The binder covers a patch of strands and loops on a DUF1653 domain-containing protein from Bacillus, where aromatic rings lie among acidic and basic side chains. It is a nanobody, and all three of its binding loops, CDR1 to CDR3, reach this surface. Nothing here is measured: structures and binding effects alike are computed predictions.

Target: MNKVNLKMQEAVLHLNKYDSSSKSAQDAQKLLNALKDTYDVVGFQFRHYKGGLYKVIGEAIHTETEEKLVIYEDHDGVLWARPKEMFFGKVIIDGKEIKRFTKID

Starting nanobody: QVQLQESGGGLVQPGGSLRLSCAASGRTFSDYSMGWFRQAPGKGREFVASIAANGEYTDYTDSVKGRFTISRDNAKNTMYLQMNNLKPEDTATYYCARIGDGDGSPSELYVTHWGQGTQVTVSS

The predicted pose of the binder on its target:
């Protein structure tokens, strides 16, 4: 965990020094951010704001809508899917924004 | 394997009260929304009430609002349905349900486990 995180941070620093305005550097930064997201999400448990507990097992692409989906499982291994923007999005409860799912370290 | 066992059904006069209980096995009770569904003879199974895993969110079908109260005790792995001012149209088999989606949706499509059912009969 810490070694991988350090290597990712080093890669971001090198790309920025190379020339952060170039298309190649911008594309590399997008890929690194996506990798960082996957590293910090897949295999971890998340708590729904209503209290449900799930583990994210991966992402998928809905072939008809082209939406990115988060695939997660409950304790019995039942698979659930939700659009990525909704999974990582917020809900408004009593006028306050709260995360729909919160990562449990 | 999760098992759900209802109790508390019976025969009661109109205007009476009953309290249903649903005991759940295992350590995962507090991680799931729970609900009650009911089925009258010759009819489909319909949503009655639901309660979020943390107990802070509830929902009711319109015909029972103000008369039924759903609750849960996560330390005892038990969900309850307090039914007051019972009417003949409340007569049905009542099923405890574990709801797998995080929002606790009122559709049996999202039910992962059902209890065996308990009969409630409201008659003079």

Numbering is sequential along each chain, not by an antibody scheme. Each round modifies the reference, the best design so far.

## Round 1: D31E, Y110F, T112R

Asp31 in CDR1 pairs with target Arg47 and touches Leu53 and His75; Tyr110 and Thr112 in CDR3 rest on target Trp80. Following these substitutions, the target is predicted to be bound less well than by the reference. Arg112 gains a salt bridge to target Asp74, but Glu31 keeps only a hydrogen bond to His75. Weakened CDR1 contacts may outweigh the gain.

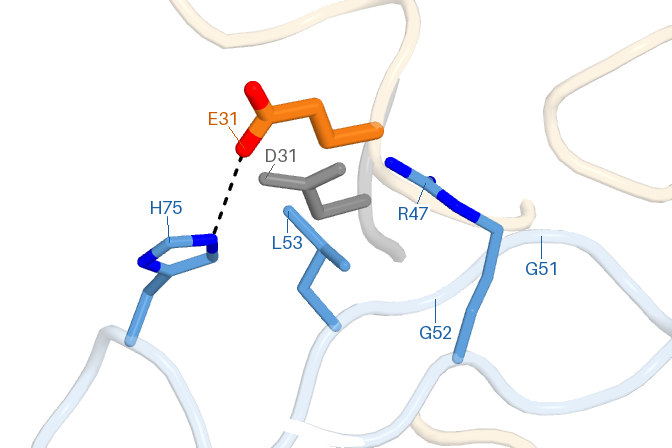
D31E beside target Arg47, Leu53 and His75, with the old side chain gray, the new one orange and target residues blue. In every panel, a dashed line is a polar contact in that particular model; some don't hold up in repeat predictions, and the text doesn't count them.

## Round 2: Y57M

Tyr57 in CDR2 lies against target Tyr49 and Lys50. Compared with the reference, the Y57M binder shows a predicted loss of affinity. Methionine reaches both and adds Ile93, but the binder's Asn54 loses contacts. A flat ring may support this loop better than a flexible chain.

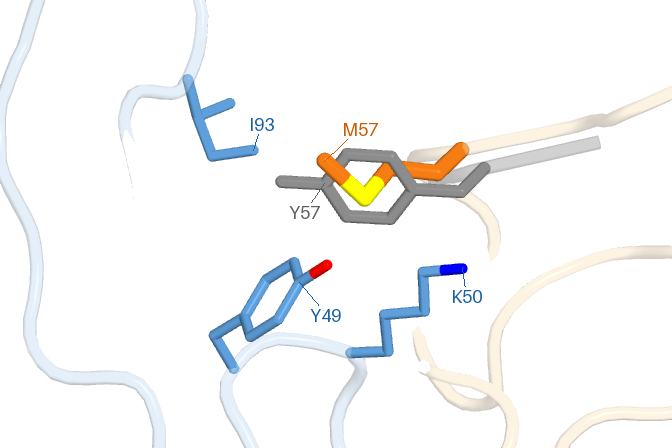
Y57M with target Tyr49, Lys50 and Ile93.

## Round 3: A52G, I99F, G102D

Ala52 in CDR2 touches target Lys50. In CDR3, Ile99 has no stable contact, and the Gly102 backbone hydrogen-bonds to target His48 and Tyr54. Variant and reference are expected to bind about equally. Asp102 adds contacts around Lys50 while Gly52 nearly leaves it, so gains and losses may cancel. The reference stays.

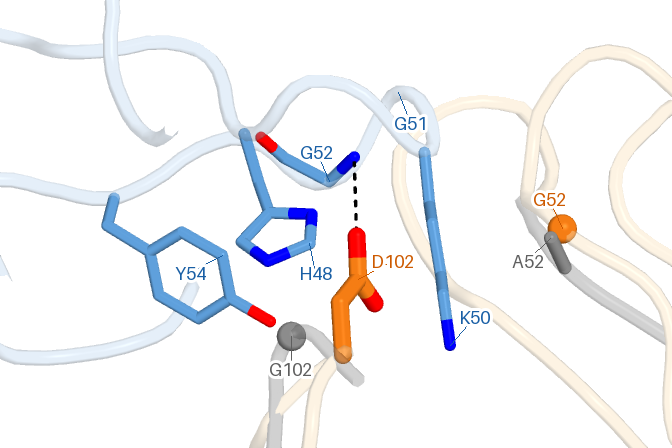
G102D and A52G with target His48, Lys50 and Tyr54.

## Round 4: D31M, S33D, G102P

Asp31 meets target Arg47, Leu53 and His75, its CDR1 neighbor Ser33 has no lasting contact, and Gly102 bonds to target His48 and Tyr54. Together the substitutions make the modelled binder bind better, and all are carried forward. Met31 gives up the Arg47 salt bridge, Asp33 forms one with target Lys50, and Pro102 packs against His48 and Tyr54. Charge pairing and a stiffer CDR3 are plausible causes, though neither is isolated.

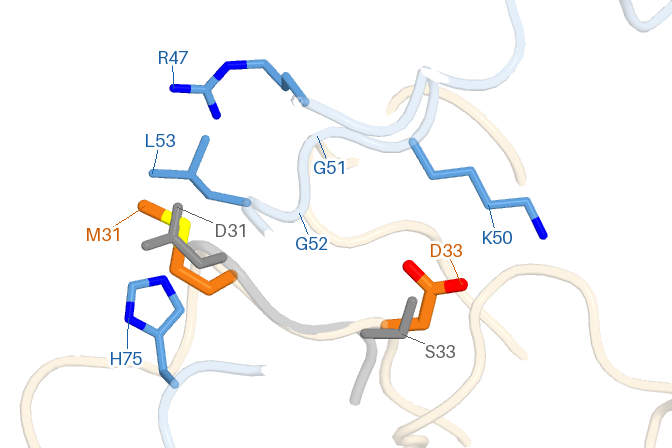
D31M and S33D with target Arg47, Lys50, Leu53 and His75.

## Round 5: M31Y, P106R

Met31 leans on target His75; Pro106 in CDR3 has no steady partner. The pair is likely a setback for predicted binding. Tyr31 adds packing on target Leu53 and Arg106 finds no partner, so the contacts do not explain the loss.

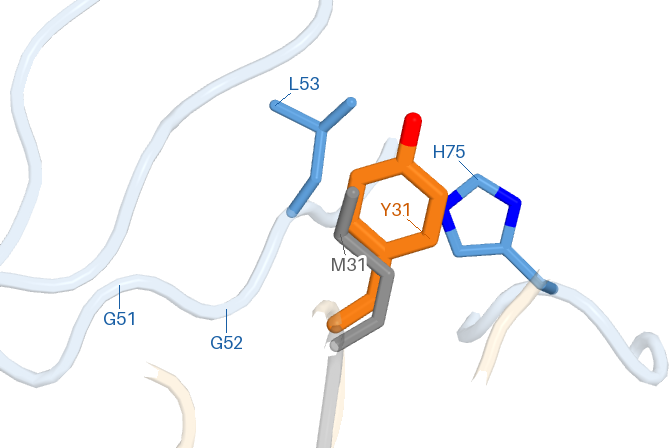
M31Y with target Leu53 and His75.

## Round 6: Y57F, D103Y, G104R

Tyr57 contacts target Tyr49, Lys50 and Ile93. In CDR3, Asp103 bonds to target His48 and pairs with Arg82 and Arg100, while Gly104 grazes Arg82. After these changes, the target is predicted to be bound far less well. No reliable pose emerges. Removing an acid and adding a base beside two arginines is a likely cause.

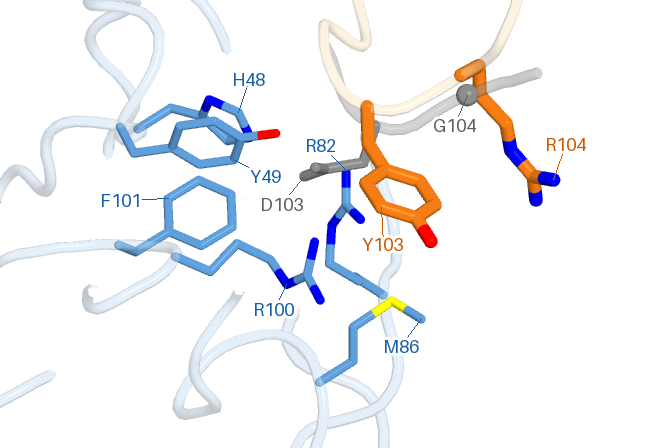
D103Y and G104R with target His48, Arg82 and Arg100.

## Round 7: P102V, D103Q, Y110G

Pro102 touches target His48, Lys50 and Tyr54, Asp103 holds the two target arginines, and Tyr110 covers target Trp80. Relative to the reference, this binder shows a large computed loss of affinity. Val102 and Gly110 make no stable contact, and neutral Gln103 only brushes the arginines. Lost charge pairing and lost packing may both contribute.

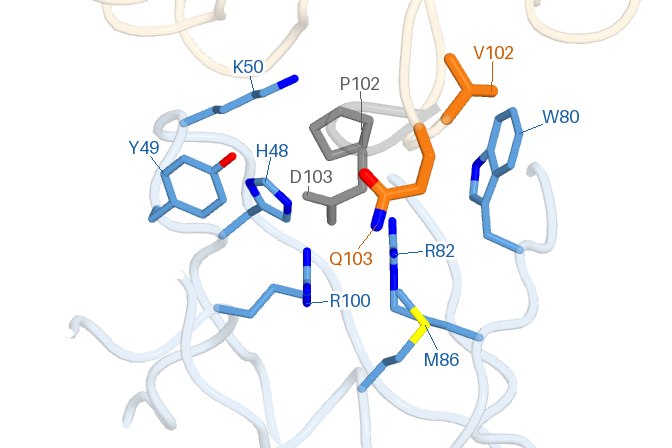
D103Q and P102V with target His48, Lys50, Arg82 and Arg100.

## Round 8: G104N

Gly104 only skims target Arg82. Set against the reference, the G104N variant is predicted to bind tighter, and it becomes the new reference. Asn104 has no steady target contact, so any benefit is presumably indirect, perhaps through loop shape.

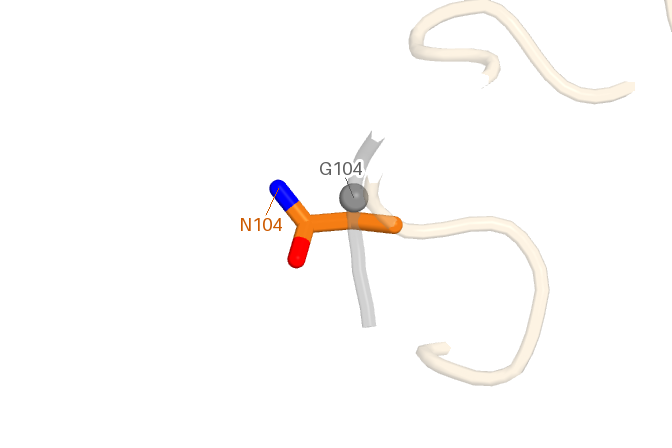
G104N, with no target residue close enough to draw.

## Round 9: P102D

Pro102 packs against target His48 and Lys50, and its backbone bonds to Lys50. In the model, P102D makes binding far worse. Only the backbone bond survives. Aspartate was tolerated in round 3, but there it replaced glycine amid other changes; proline probably offers a rigid, nonpolar fit that neither provides.

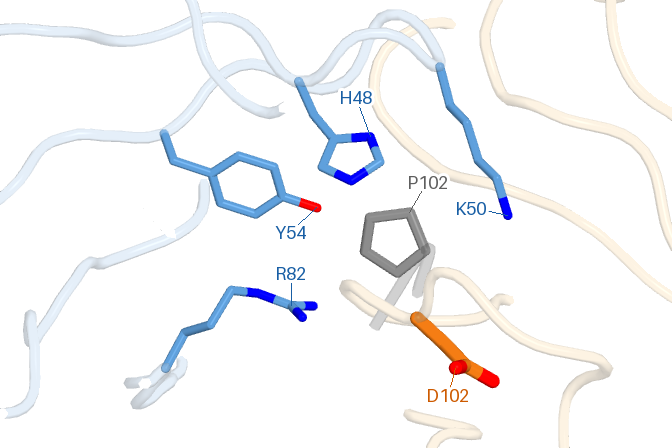
P102D with target His48, Lys50, Tyr54 and Arg82.

## Round 10: N54S, R98K

Asn54 in CDR2 hydrogen-bonds to the backbone of target Tyr49 and Lys50; Arg98 in CDR3 pairs with target Asp76. The combination is likely a major setback for predicted affinity. Lys98 reaches both Asp74 and Asp76, but the shorter Ser54 loses Tyr49, and the binder's Tyr32 loses its bonds to the target backbone. Those hydrogen bonds seem worth more than an extra salt bridge.

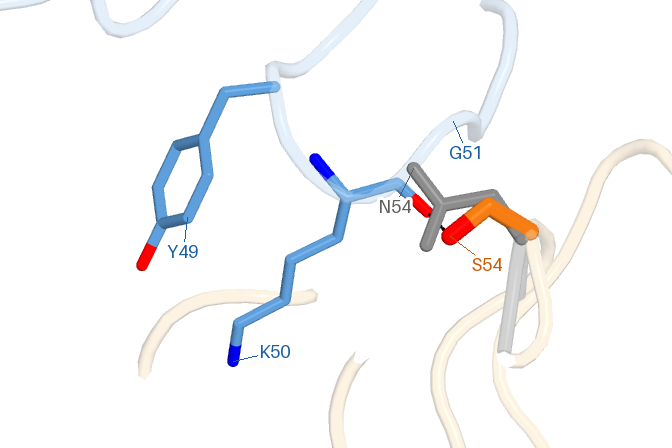
N54S with target Tyr49, Lys50 and Gly51.

## Round 11: E108V

Glu108 in CDR3 makes no lasting target contact. Following E108V, the target is expected to be bound about as well as by the reference, which stays. Valine also finds no partner, which probably explains the indifference.

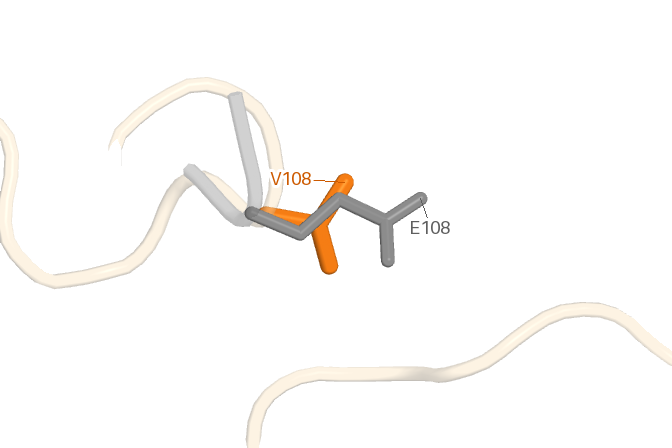
E108V, with no target residue near enough to show.

## Round 12: E56V

Glu56 in CDR2 has no stable partner on the target. Compared with the reference, the E56V binder shows essentially no change in predicted affinity and is not kept. Val56 also stays clear, suggesting that this charge matters little.

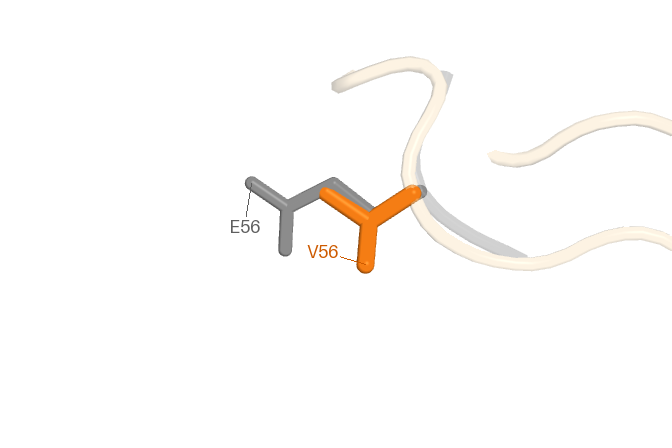
E56V, with no target residue within drawing range.

## Round 13: P106D, L109S

Neither Pro106 nor Leu109 in CDR3 steadily touches the target. Between variant and reference, the variant is computed to bind tighter, and both substitutions are carried forward. The contacts are unchanged and offer no explanation. Added negative charge may suit the basic target patch near CDR3, consistent with the loss when Arg106 was present, but position 106 never changes alone.

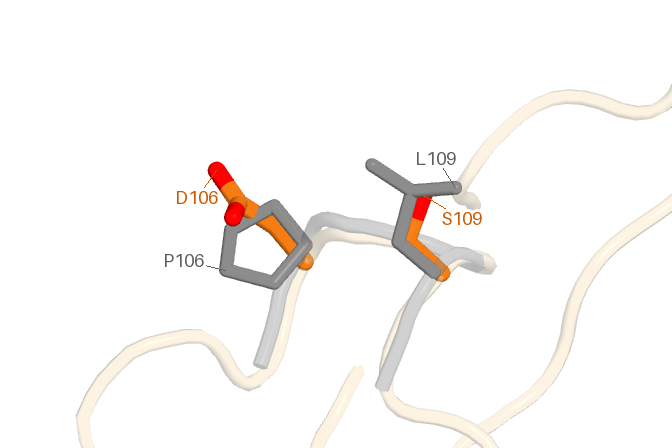
P106D and L109S, with no target residue close enough to draw.

## Round 14: D33V, G100A

Asp33 pairs with target Lys50; Gly100 in CDR3 grazes target Tyr54 and Trp80. These substitutions make the modelled binder bind far worse. Val33 touches Lys50 without a salt bridge, Ala100 meets Trp80, and the binder's Tyr32 loses its bonds to the target backbone. Lost charge, crowding or both could be responsible.

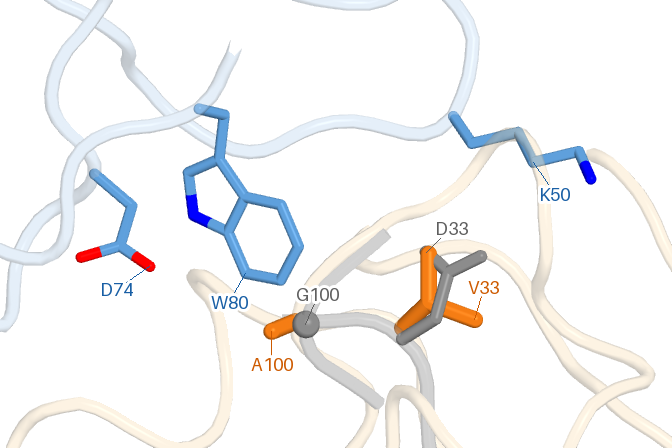
G100A and D33V with target Lys50, Asp74 and Trp80.

## Round 15: A52M

Ala52 sits against target Lys50. A52M is likely a large setback for predicted binding. Methionine still touches Lys50, but the binder's Tyr32 loses its hold on the target backbone at His75 and Asp76. Since glycine was tolerated in round 3, excess bulk probably shifts the binder.

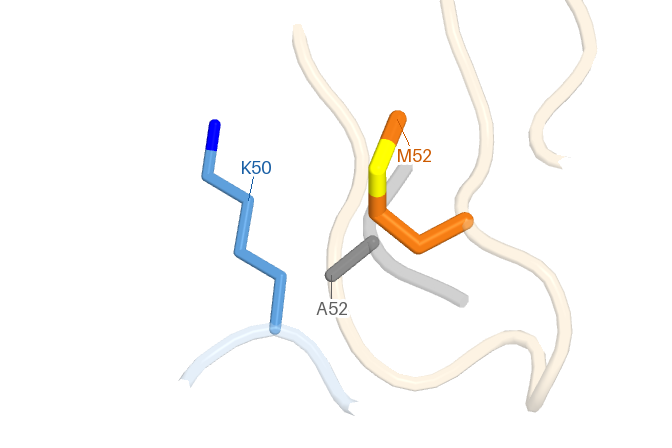
A52M with target Lys50.

## Round 16: M31H, D33T, A53S

Met31 packs against target Leu53 and His75, Asp33 pairs with target Lys50, and Ala53 in CDR2 meets target Lys50 and Gly51. With these changes, the target is expected to be bound far more weakly. His31 and Ser53 add hydrogen bonds, but Thr33 scarcely reaches Lys50 and the binder's Asn54 loses its bonds to the target backbone. As in round 14, the missing salt bridge is a suspect.

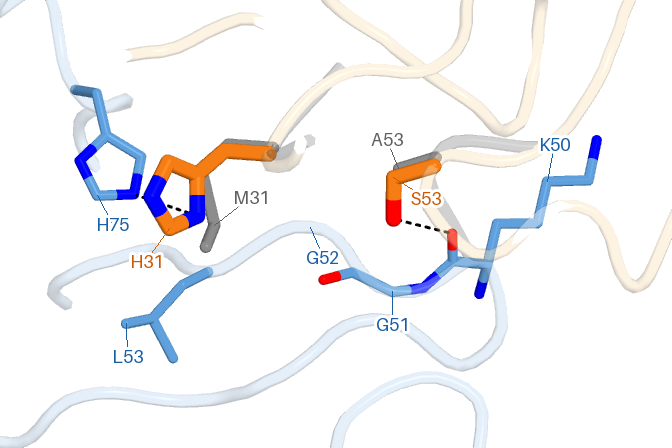
M31H and A53S with target Lys50, Gly51, Leu53 and His75.

## Round 17: P102I, S105N, H113F

In CDR3, Pro102 fits against target His48, Lys50 and Tyr54, while Ser105 and His113 brush target Lys50 and Asp76, respectively. Relative to the reference, this binder shows a large predicted loss of affinity. Its pose is too uncertain to interpret, though losing the proline again is a plausible cause.

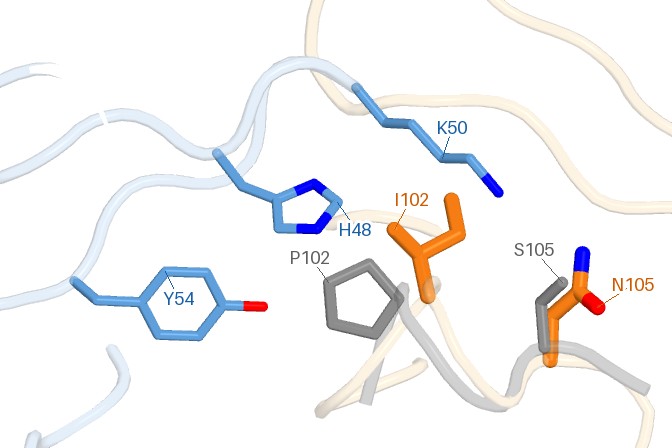
P102I and S105N with target His48, Lys50 and Tyr54.

## What the target wants

The best design is that of round 13, carrying D31M, S33D, G102P, G104N, P106D and L109S. Its interface is modelled with confidence, and it is predicted to bind far better than the start.

Final nanobody: QVQLQESGGGLVQPGGSLRLSCAASGRTFSMYDMGWFRQAPGKGREFVASIAANGEYTDYTDSVKGRFTISRDNAKNTMYLQMNNLKPEDTATYYCARIGDPDNSDSESYVTHWGQGTQVTVSS

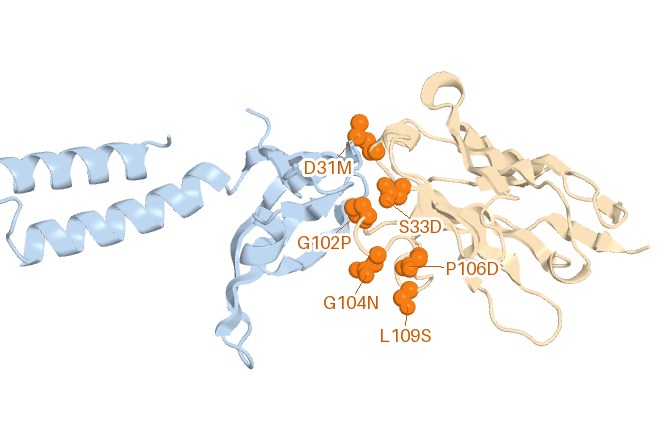
The final complex, with the target pale blue, the binder pale orange and side chains that differ from the start as orange spheres.

The predictions favor surrounding target Lys50 with an acid at binder position 33, a small residue at 52, hydrogen-bonding Asn54, aromatic Tyr57 and proline at 102. They also favor an acid at 103, facing target Arg82 and Arg100, although 33, 54 and 103 change only alongside other positions.

Elsewhere, the favored design keeps binder Met31 and Tyr32 on the target's His75 loop, Arg98 paired with target Asp76, and Tyr110 on target Trp80. Polar or acidic residues at binder positions 104, 106 and 109 accompany predicted gains without steady contact.

The predictions argue against bulk at 52, replacing Pro102, and neutralizing Asp33 or Asp103. They also warn against adding a contact at the expense of the hydrogen bonds that binder Tyr32 and Asn54 make to the target backbone.